# Antibody mutants against bacterial Cas2

This antibody Fv covers a patch of the CRISPR-associated endoribonuclease Cas2 where lysine-rich helices lie beside loops bearing nonpolar and acidic side chains. All structures and binding outcomes here are computed predictions, not measured results.

Target: MFYLVCFDIVDDSSRQKVAKALKGYGTRVQKSVFECPELTEKQFLKLKEKMEGLIDSGEDSVRYYRLCGQCLPQCELSGFGERPQKRNYKVL

Starting design: VH: QVQLVQSGAEVKKPGASVKVSCKAFGYIFTLFYMHWVRQAPGQGLEWVGWINAGNGDTNYAQKFQGRVTMTRDTSISTAYMELSRLRSDDTAVYYCARGPSPQGGYPIWGQGTMVTVSS VL: DIQMTQSPSSVSASVGDRVTIACRASESSDNHLNWYQQRPGKAPQLLIYADDFSQSGVPSRFSGSGSGTDFTLTINSLQPEDFATYYCQQSDESSTTFGGGTKLEIK

Antibody residues are marked HC (heavy chain) or LC (light chain) and numbered sequentially along each chain. Unmarked residues belong to Cas2. Each mutant is made from, and compared with, the working design, meaning the best so far.

1. HC L31, in CDR-H1, rests against target F2. Would HC L31P be predicted to bind less well than the starting design? Yes, far weaker binding is predicted, and the model cannot place the antibody reliably. Proline may both remove a nonpolar contact and distort the loop.

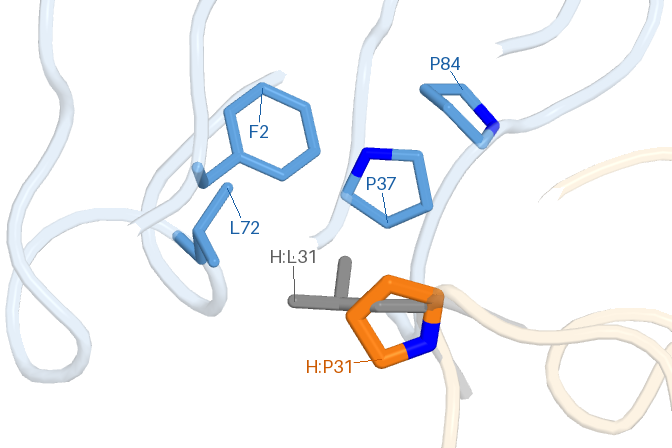
HC L31P near target F2, P37, L72 and P84, with the old side chain gray, the new one orange and target residues blue. Each close-up shows one of several predicted models, with close polar atoms joined by dashes; the description keeps to bonds found in a majority of the models.

2. HC D57, in CDR-H2, makes no lasting contact with Cas2. True or false: HC D57G would be expected to favor binding? False; predicted binding is about the same, so the aspartate stays. Glycine makes no lasting contact either, which probably explains the indifference, although LC H32 loses its contact with G24.

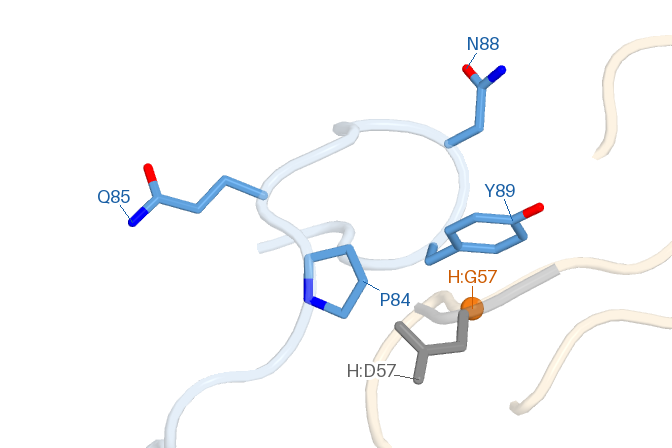
HC D57G with target P84, Q85, N88 and Y89.

3. HC G54, also in CDR-H2, has no regular partner on the target. Is HC G54R predicted to make the antibody stick better? Yes, modelled binding improves, and this becomes the working design. Arginine forms a salt bridge with E35 and lies against E82, R83 and P84, while HC Q103 picks up K23. The long, positive side chain appears to reach an acidic area that glycine cannot.

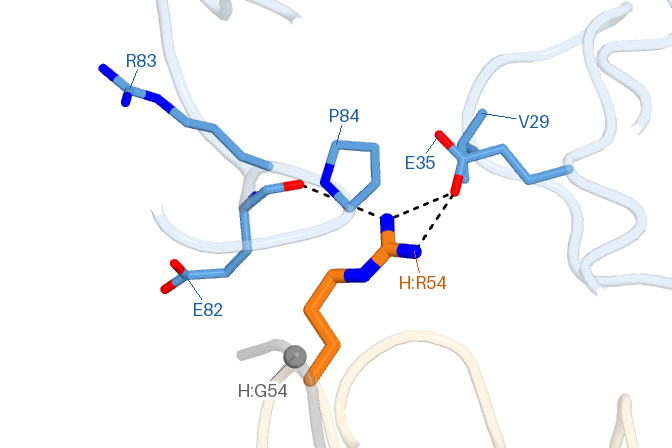
HC G54R with target E35, E82, R83 and P84.

4. HC S101, in CDR-H3, hydrogen-bonds to the K23 backbone and touches G26, while LC H32, in CDR-L1, only grazes A21 in this design. Should one expect HC S101N with LC H32F to boost binding? No, expect a steep decline. No dependable bound arrangement emerges. The larger side chains may fit poorly, but this pair cannot apportion blame.

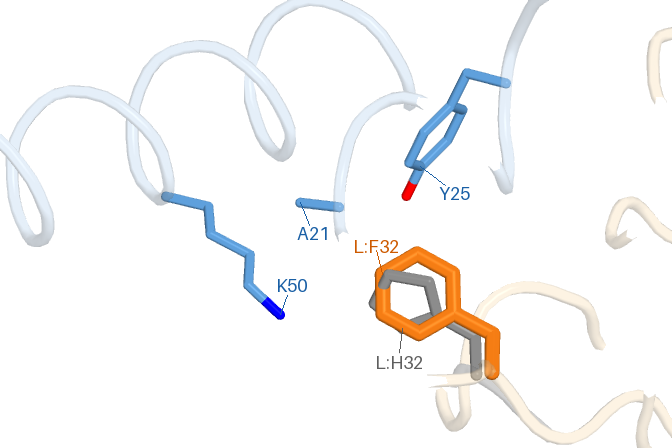
LC H32F with target A21, Y25 and K50, the mutant overlaid on the earlier design's pose.

5. HC N52, in CDR-H2, has no stable contact, and LC F53, in CDR-L2, leans on K42 and K46. Does HC N52K with LC F53T retain, exceed or fall short of the working design's computed binding? It is predicted to exceed it, and both mutations are carried forward. The new lysine merely brushes T27, while threonine hydrogen-bonds to Y25 and sits against Y25 and K46. Target K50 gains a salt bridge with LC D52 and a hydrogen bond to the LC A50 backbone, and HC N55 meets E82. A smaller, polar residue may let CDR-L2 settle closer, though neither mutation is tested alone.

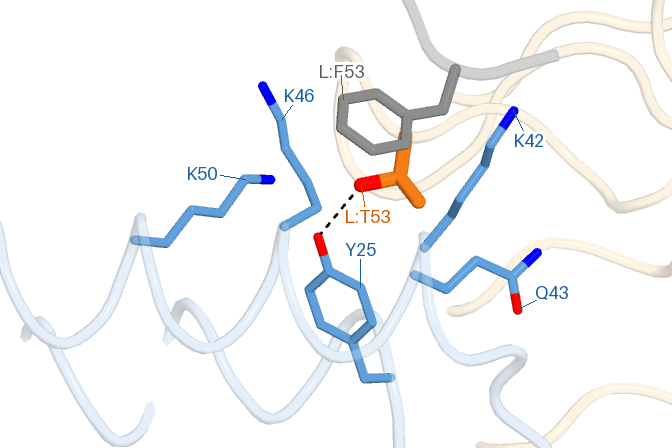
LC F53T with target Y25, K42, Q43, K46 and K50.

6. HC L31 now nestles against F2, P37 and P84, and HC N55, in CDR-H2, touches E82. Would weaker binding be predicted for HC L31I with HC N55H? Yes, much weaker binding is predicted. Isoleucine keeps F2 and P37 but loses P84, and histidine still meets E82. Altered branching or the bulkier ring could be responsible, but the contacts hardly explain so large a drop.

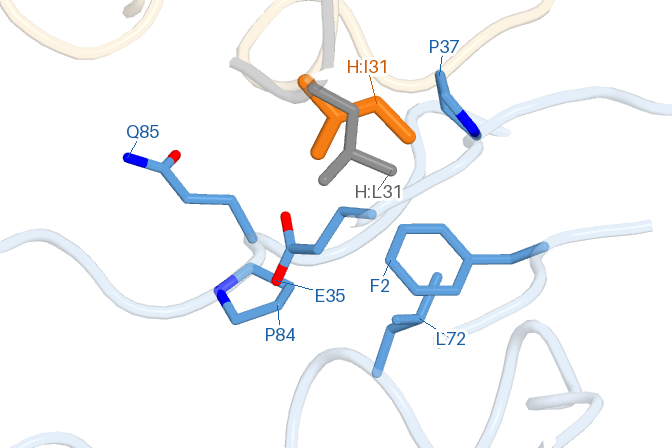
HC L31I with target F2, P37, L72 and P84.

7. HC K52 only skims T27. True or false: HC K52H would be expected to favor binding? False; it is predicted to disfavor binding strongly. Histidine sits more fully on T27, and CDR-H3 gains contacts with G24. However, the HC P100 backbone loses its hydrogen bond to T27, HC Q103 leaves K23, and HC N55 leaves E82. The ring seems to gain its contact at its neighbors' expense.

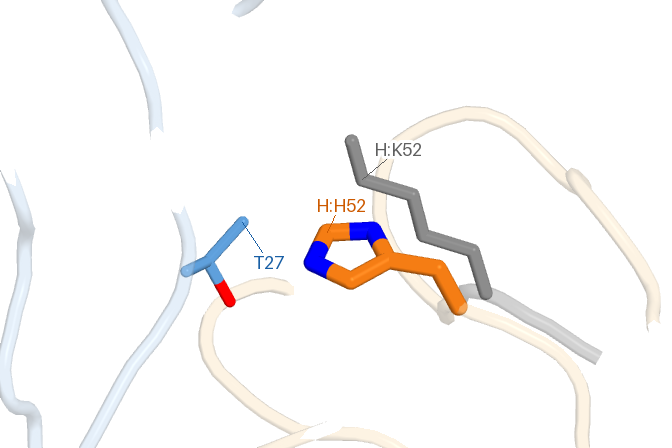
HC K52H with target T27.

8. HC F32, in CDR-H1, covers P37 and E38, and HC Q103, in CDR-H3, lies along K23. Is HC F32Y with HC Q103Y predicted to make the antibody stick better? No, computed binding is far worse. Both tyrosines keep the old contacts, and HC Y32 adds a hydrogen bond to the P37 backbone. Yet the antibody shifts: HC L31 loses P37 and P84, and HC I28 trades Q85 for P73. Added bulk at either site may displace CDR-H1.

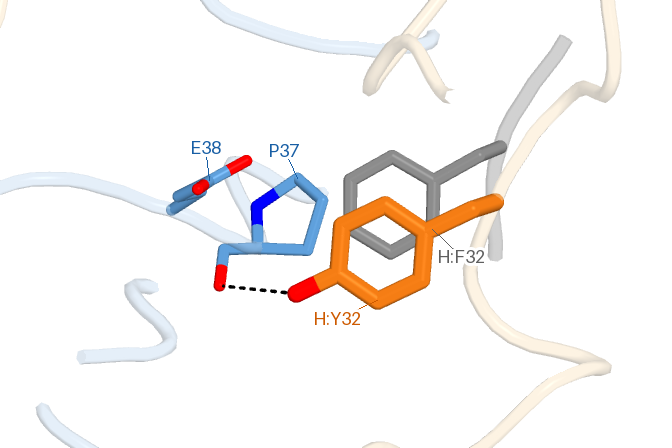
HC F32Y with target P37 and E38.

9. LC H32 now hydrogen-bonds to the K20 backbone and rests on G24. Should one expect LC H32D to boost binding? No, expect a sharp decline. Aspartate bonds to the G24 backbone instead, giving up both earlier interactions. Although an acid looks suited to the nearby lysines, it probably cannot reproduce the ring's fit against this helix.

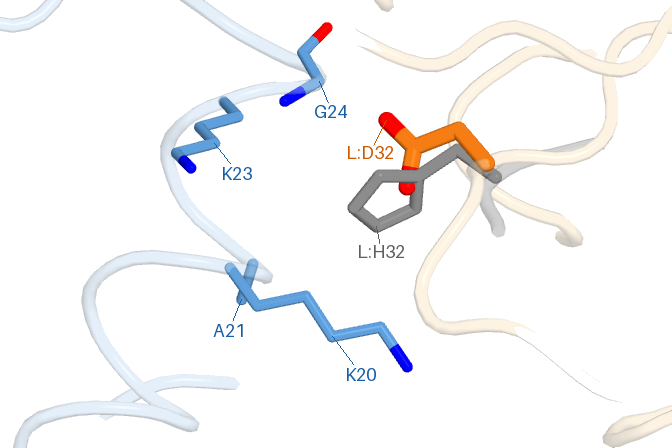
LC H32D with target K20, A21, K23 and G24.

10. LC S29, in CDR-L1, hydrogen-bonds through its backbone to K20. Does LC S29E retain, exceed or fall short of the working design's modelled binding? It exceeds it in the prediction and becomes the working design. The backbone bond persists, and LC H32 gains packing against K20, while HC I28 loses Q85, HC L31 loses P84 and HC R54 loses E82. These contacts do not clearly explain the gain; longer-range attraction to the target's lysines may contribute.

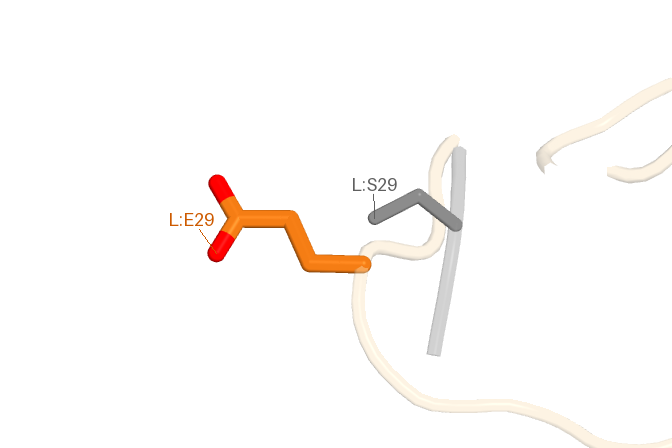
LC S29E, with no target residue near enough to draw.

11. HC S101 still bonds to the K23 backbone and touches G26. Would HC S101G be predicted to bind less well? Yes, weaker binding is predicted. Glycine only grazes G26 and T27. HC R54 regains E82, but HC I28 loses L72 and LC H32 stops packing against K20. Losing serine's hydrogen bond is a likely cause.

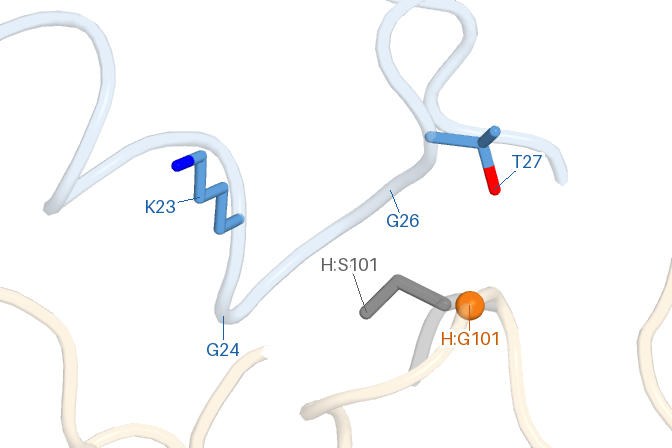
HC S101G with target K23, G24, G26 and T27.

12. HC S101N, on its own, puts an amide where serine meets K23 and G26. True or false: it would be expected to favor binding? False; modelled binding is much poorer. Asparagine bonds to the backbones of K23 and G26 and presses on G26 and T27. Meanwhile, packing is lost between HC Y33 and T27, HC Q103 and K23, and LC H32 and K20. The site appears too tight for a longer side chain.

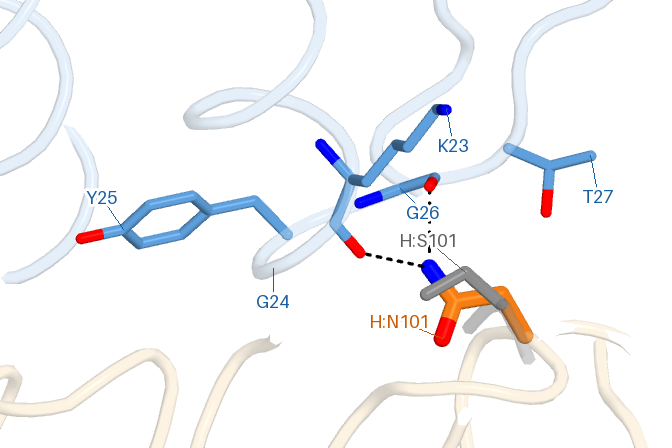
HC S101N with target K23, G24, Y25, G26 and T27.

13. The LC E29 backbone bonds to K20, while LC H32 bonds to the K20 backbone and lies against K20, K23 and G24. Is LC E29T with LC H32F expected to make the antibody stick better? No, predicted binding is far worse. Threonine keeps the backbone bond. Phenylalanine keeps the packing and adds A21 but lacks histidine's hydrogen bond, and LC A50 loses G24. The missing bond, the missing negative charge or both may matter.

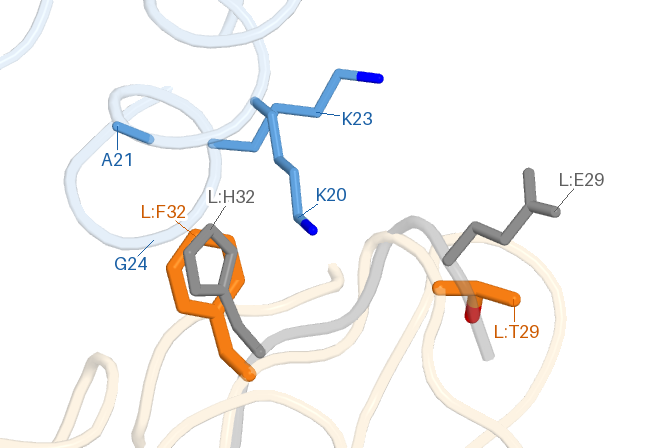
LC H32F and LC E29T with target K20, A21, K23 and G24.

14. With LC E29 present, LC H32 engages K20, K23 and G24. Should one expect LC H32D to boost binding in this setting? No, expect a large decline again. Aspartate bonds to the G24 backbone, and both it and LC D51 form salt bridges with K20. Histidine's packing and its bond to the K20 backbone disappear, LC A50 loses G24, and HC I28 loses L72. Charge pairing apparently cannot replace close fit here.

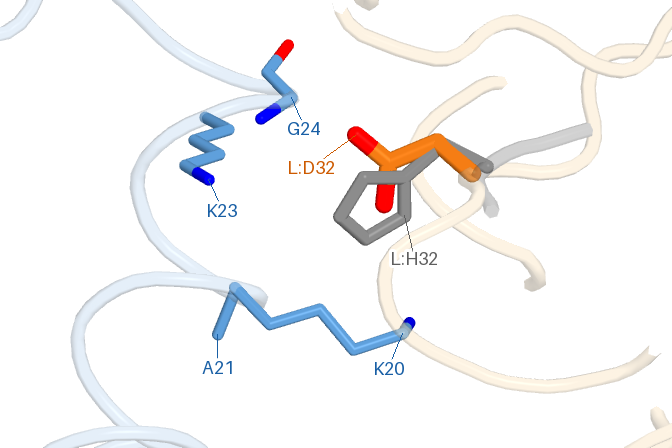
LC H32D with target K20, A21, K23 and G24.

15. HC F32 spans P37 and E38. Does HC F32L retain, exceed or fall short of the working design's computed binding? It is predicted to fall short. Leucine touches only P37, although HC I28, HC L31 and HC R54 recover Q85, P84 and E82, respectively. A broad, flat ring probably covers this loop better.

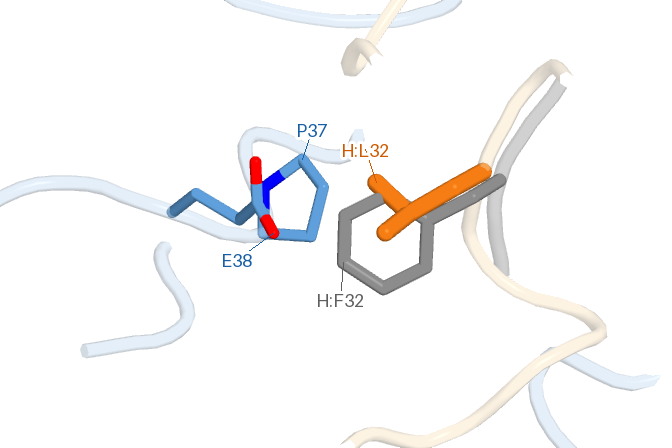
HC F32L with target P37 and E38.

16. HC S101 contacts K23 and G26, and HC G104, further along CDR-H3, lightly brushes K23 and G24. Would HC S101N with HC G104N be predicted to bind less well? Yes, far weaker binding is predicted, with no trustworthy placement on Cas2. Crowding is plausible, but HC S101N is already very unfavorable alone, so the effect of HC G104N remains unknown.

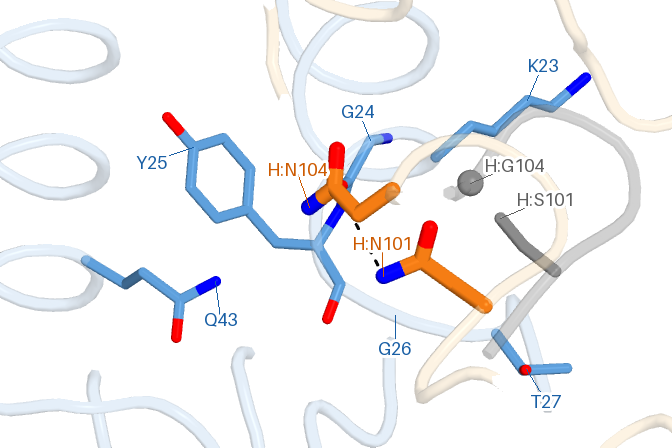
HC S101N and HC G104N with target K23, G24, Y25, G26 and T27.

The best design overall is mutant 10, which carries HC G54R, HC N52K, LC F53T and LC S29E and is predicted to bind far better than the start.

Final design: VH: QVQLVQSGAEVKKPGASVKVSCKAFGYIFTLFYMHWVRQAPGQGLEWVGWIKARNGDTNYAQKFQGRVTMTRDTSISTAYMELSRLRSDDTAVYYCARGPSPQGGYPIWGQGTMVTVSS VL: DIQMTQSPSSVSASVGDRVTIACRASESEDNHLNWYQQRPGKAPQLLIYADDTSQSGVPSRFSGSGSGTDFTLTINSLQPEDFATYYCQQSDESSTTFGGGTKLEIK

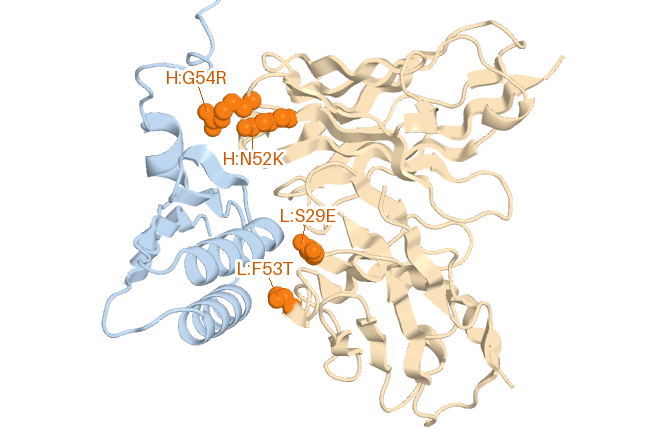
The final complex, with Cas2 pale blue, the antibody pale orange and side chains that differ from the start as orange spheres.

On the lysine-rich helices of Cas2, the predictions favor acidic and polar partners: LC E29 near K20, LC D52 paired with K46 and K50, and LC Y49 and LC T53 against Y25. At the acidic E35, they favor the long, positive HC R54. Lysine is preferred to histidine at HC 52, though its benefit over asparagine is seen only together with LC T53.

Around F2, P37 and E38, the predictions favor nonpolar packing by HC L31 and HC F32, beside the salt bridge from HC R98 to E38. Along the target backbone from K20 to T27, they favor closely fitting hydrogen-bond partners: histidine at LC 32, a small serine at HC 101 and the backbone of HC P100. They argue against proline at HC 31, leucine at HC 32, glycine or asparagine at HC 101, and aspartate at LC 32, even when a replacement offers a new hydrogen bond or salt bridge.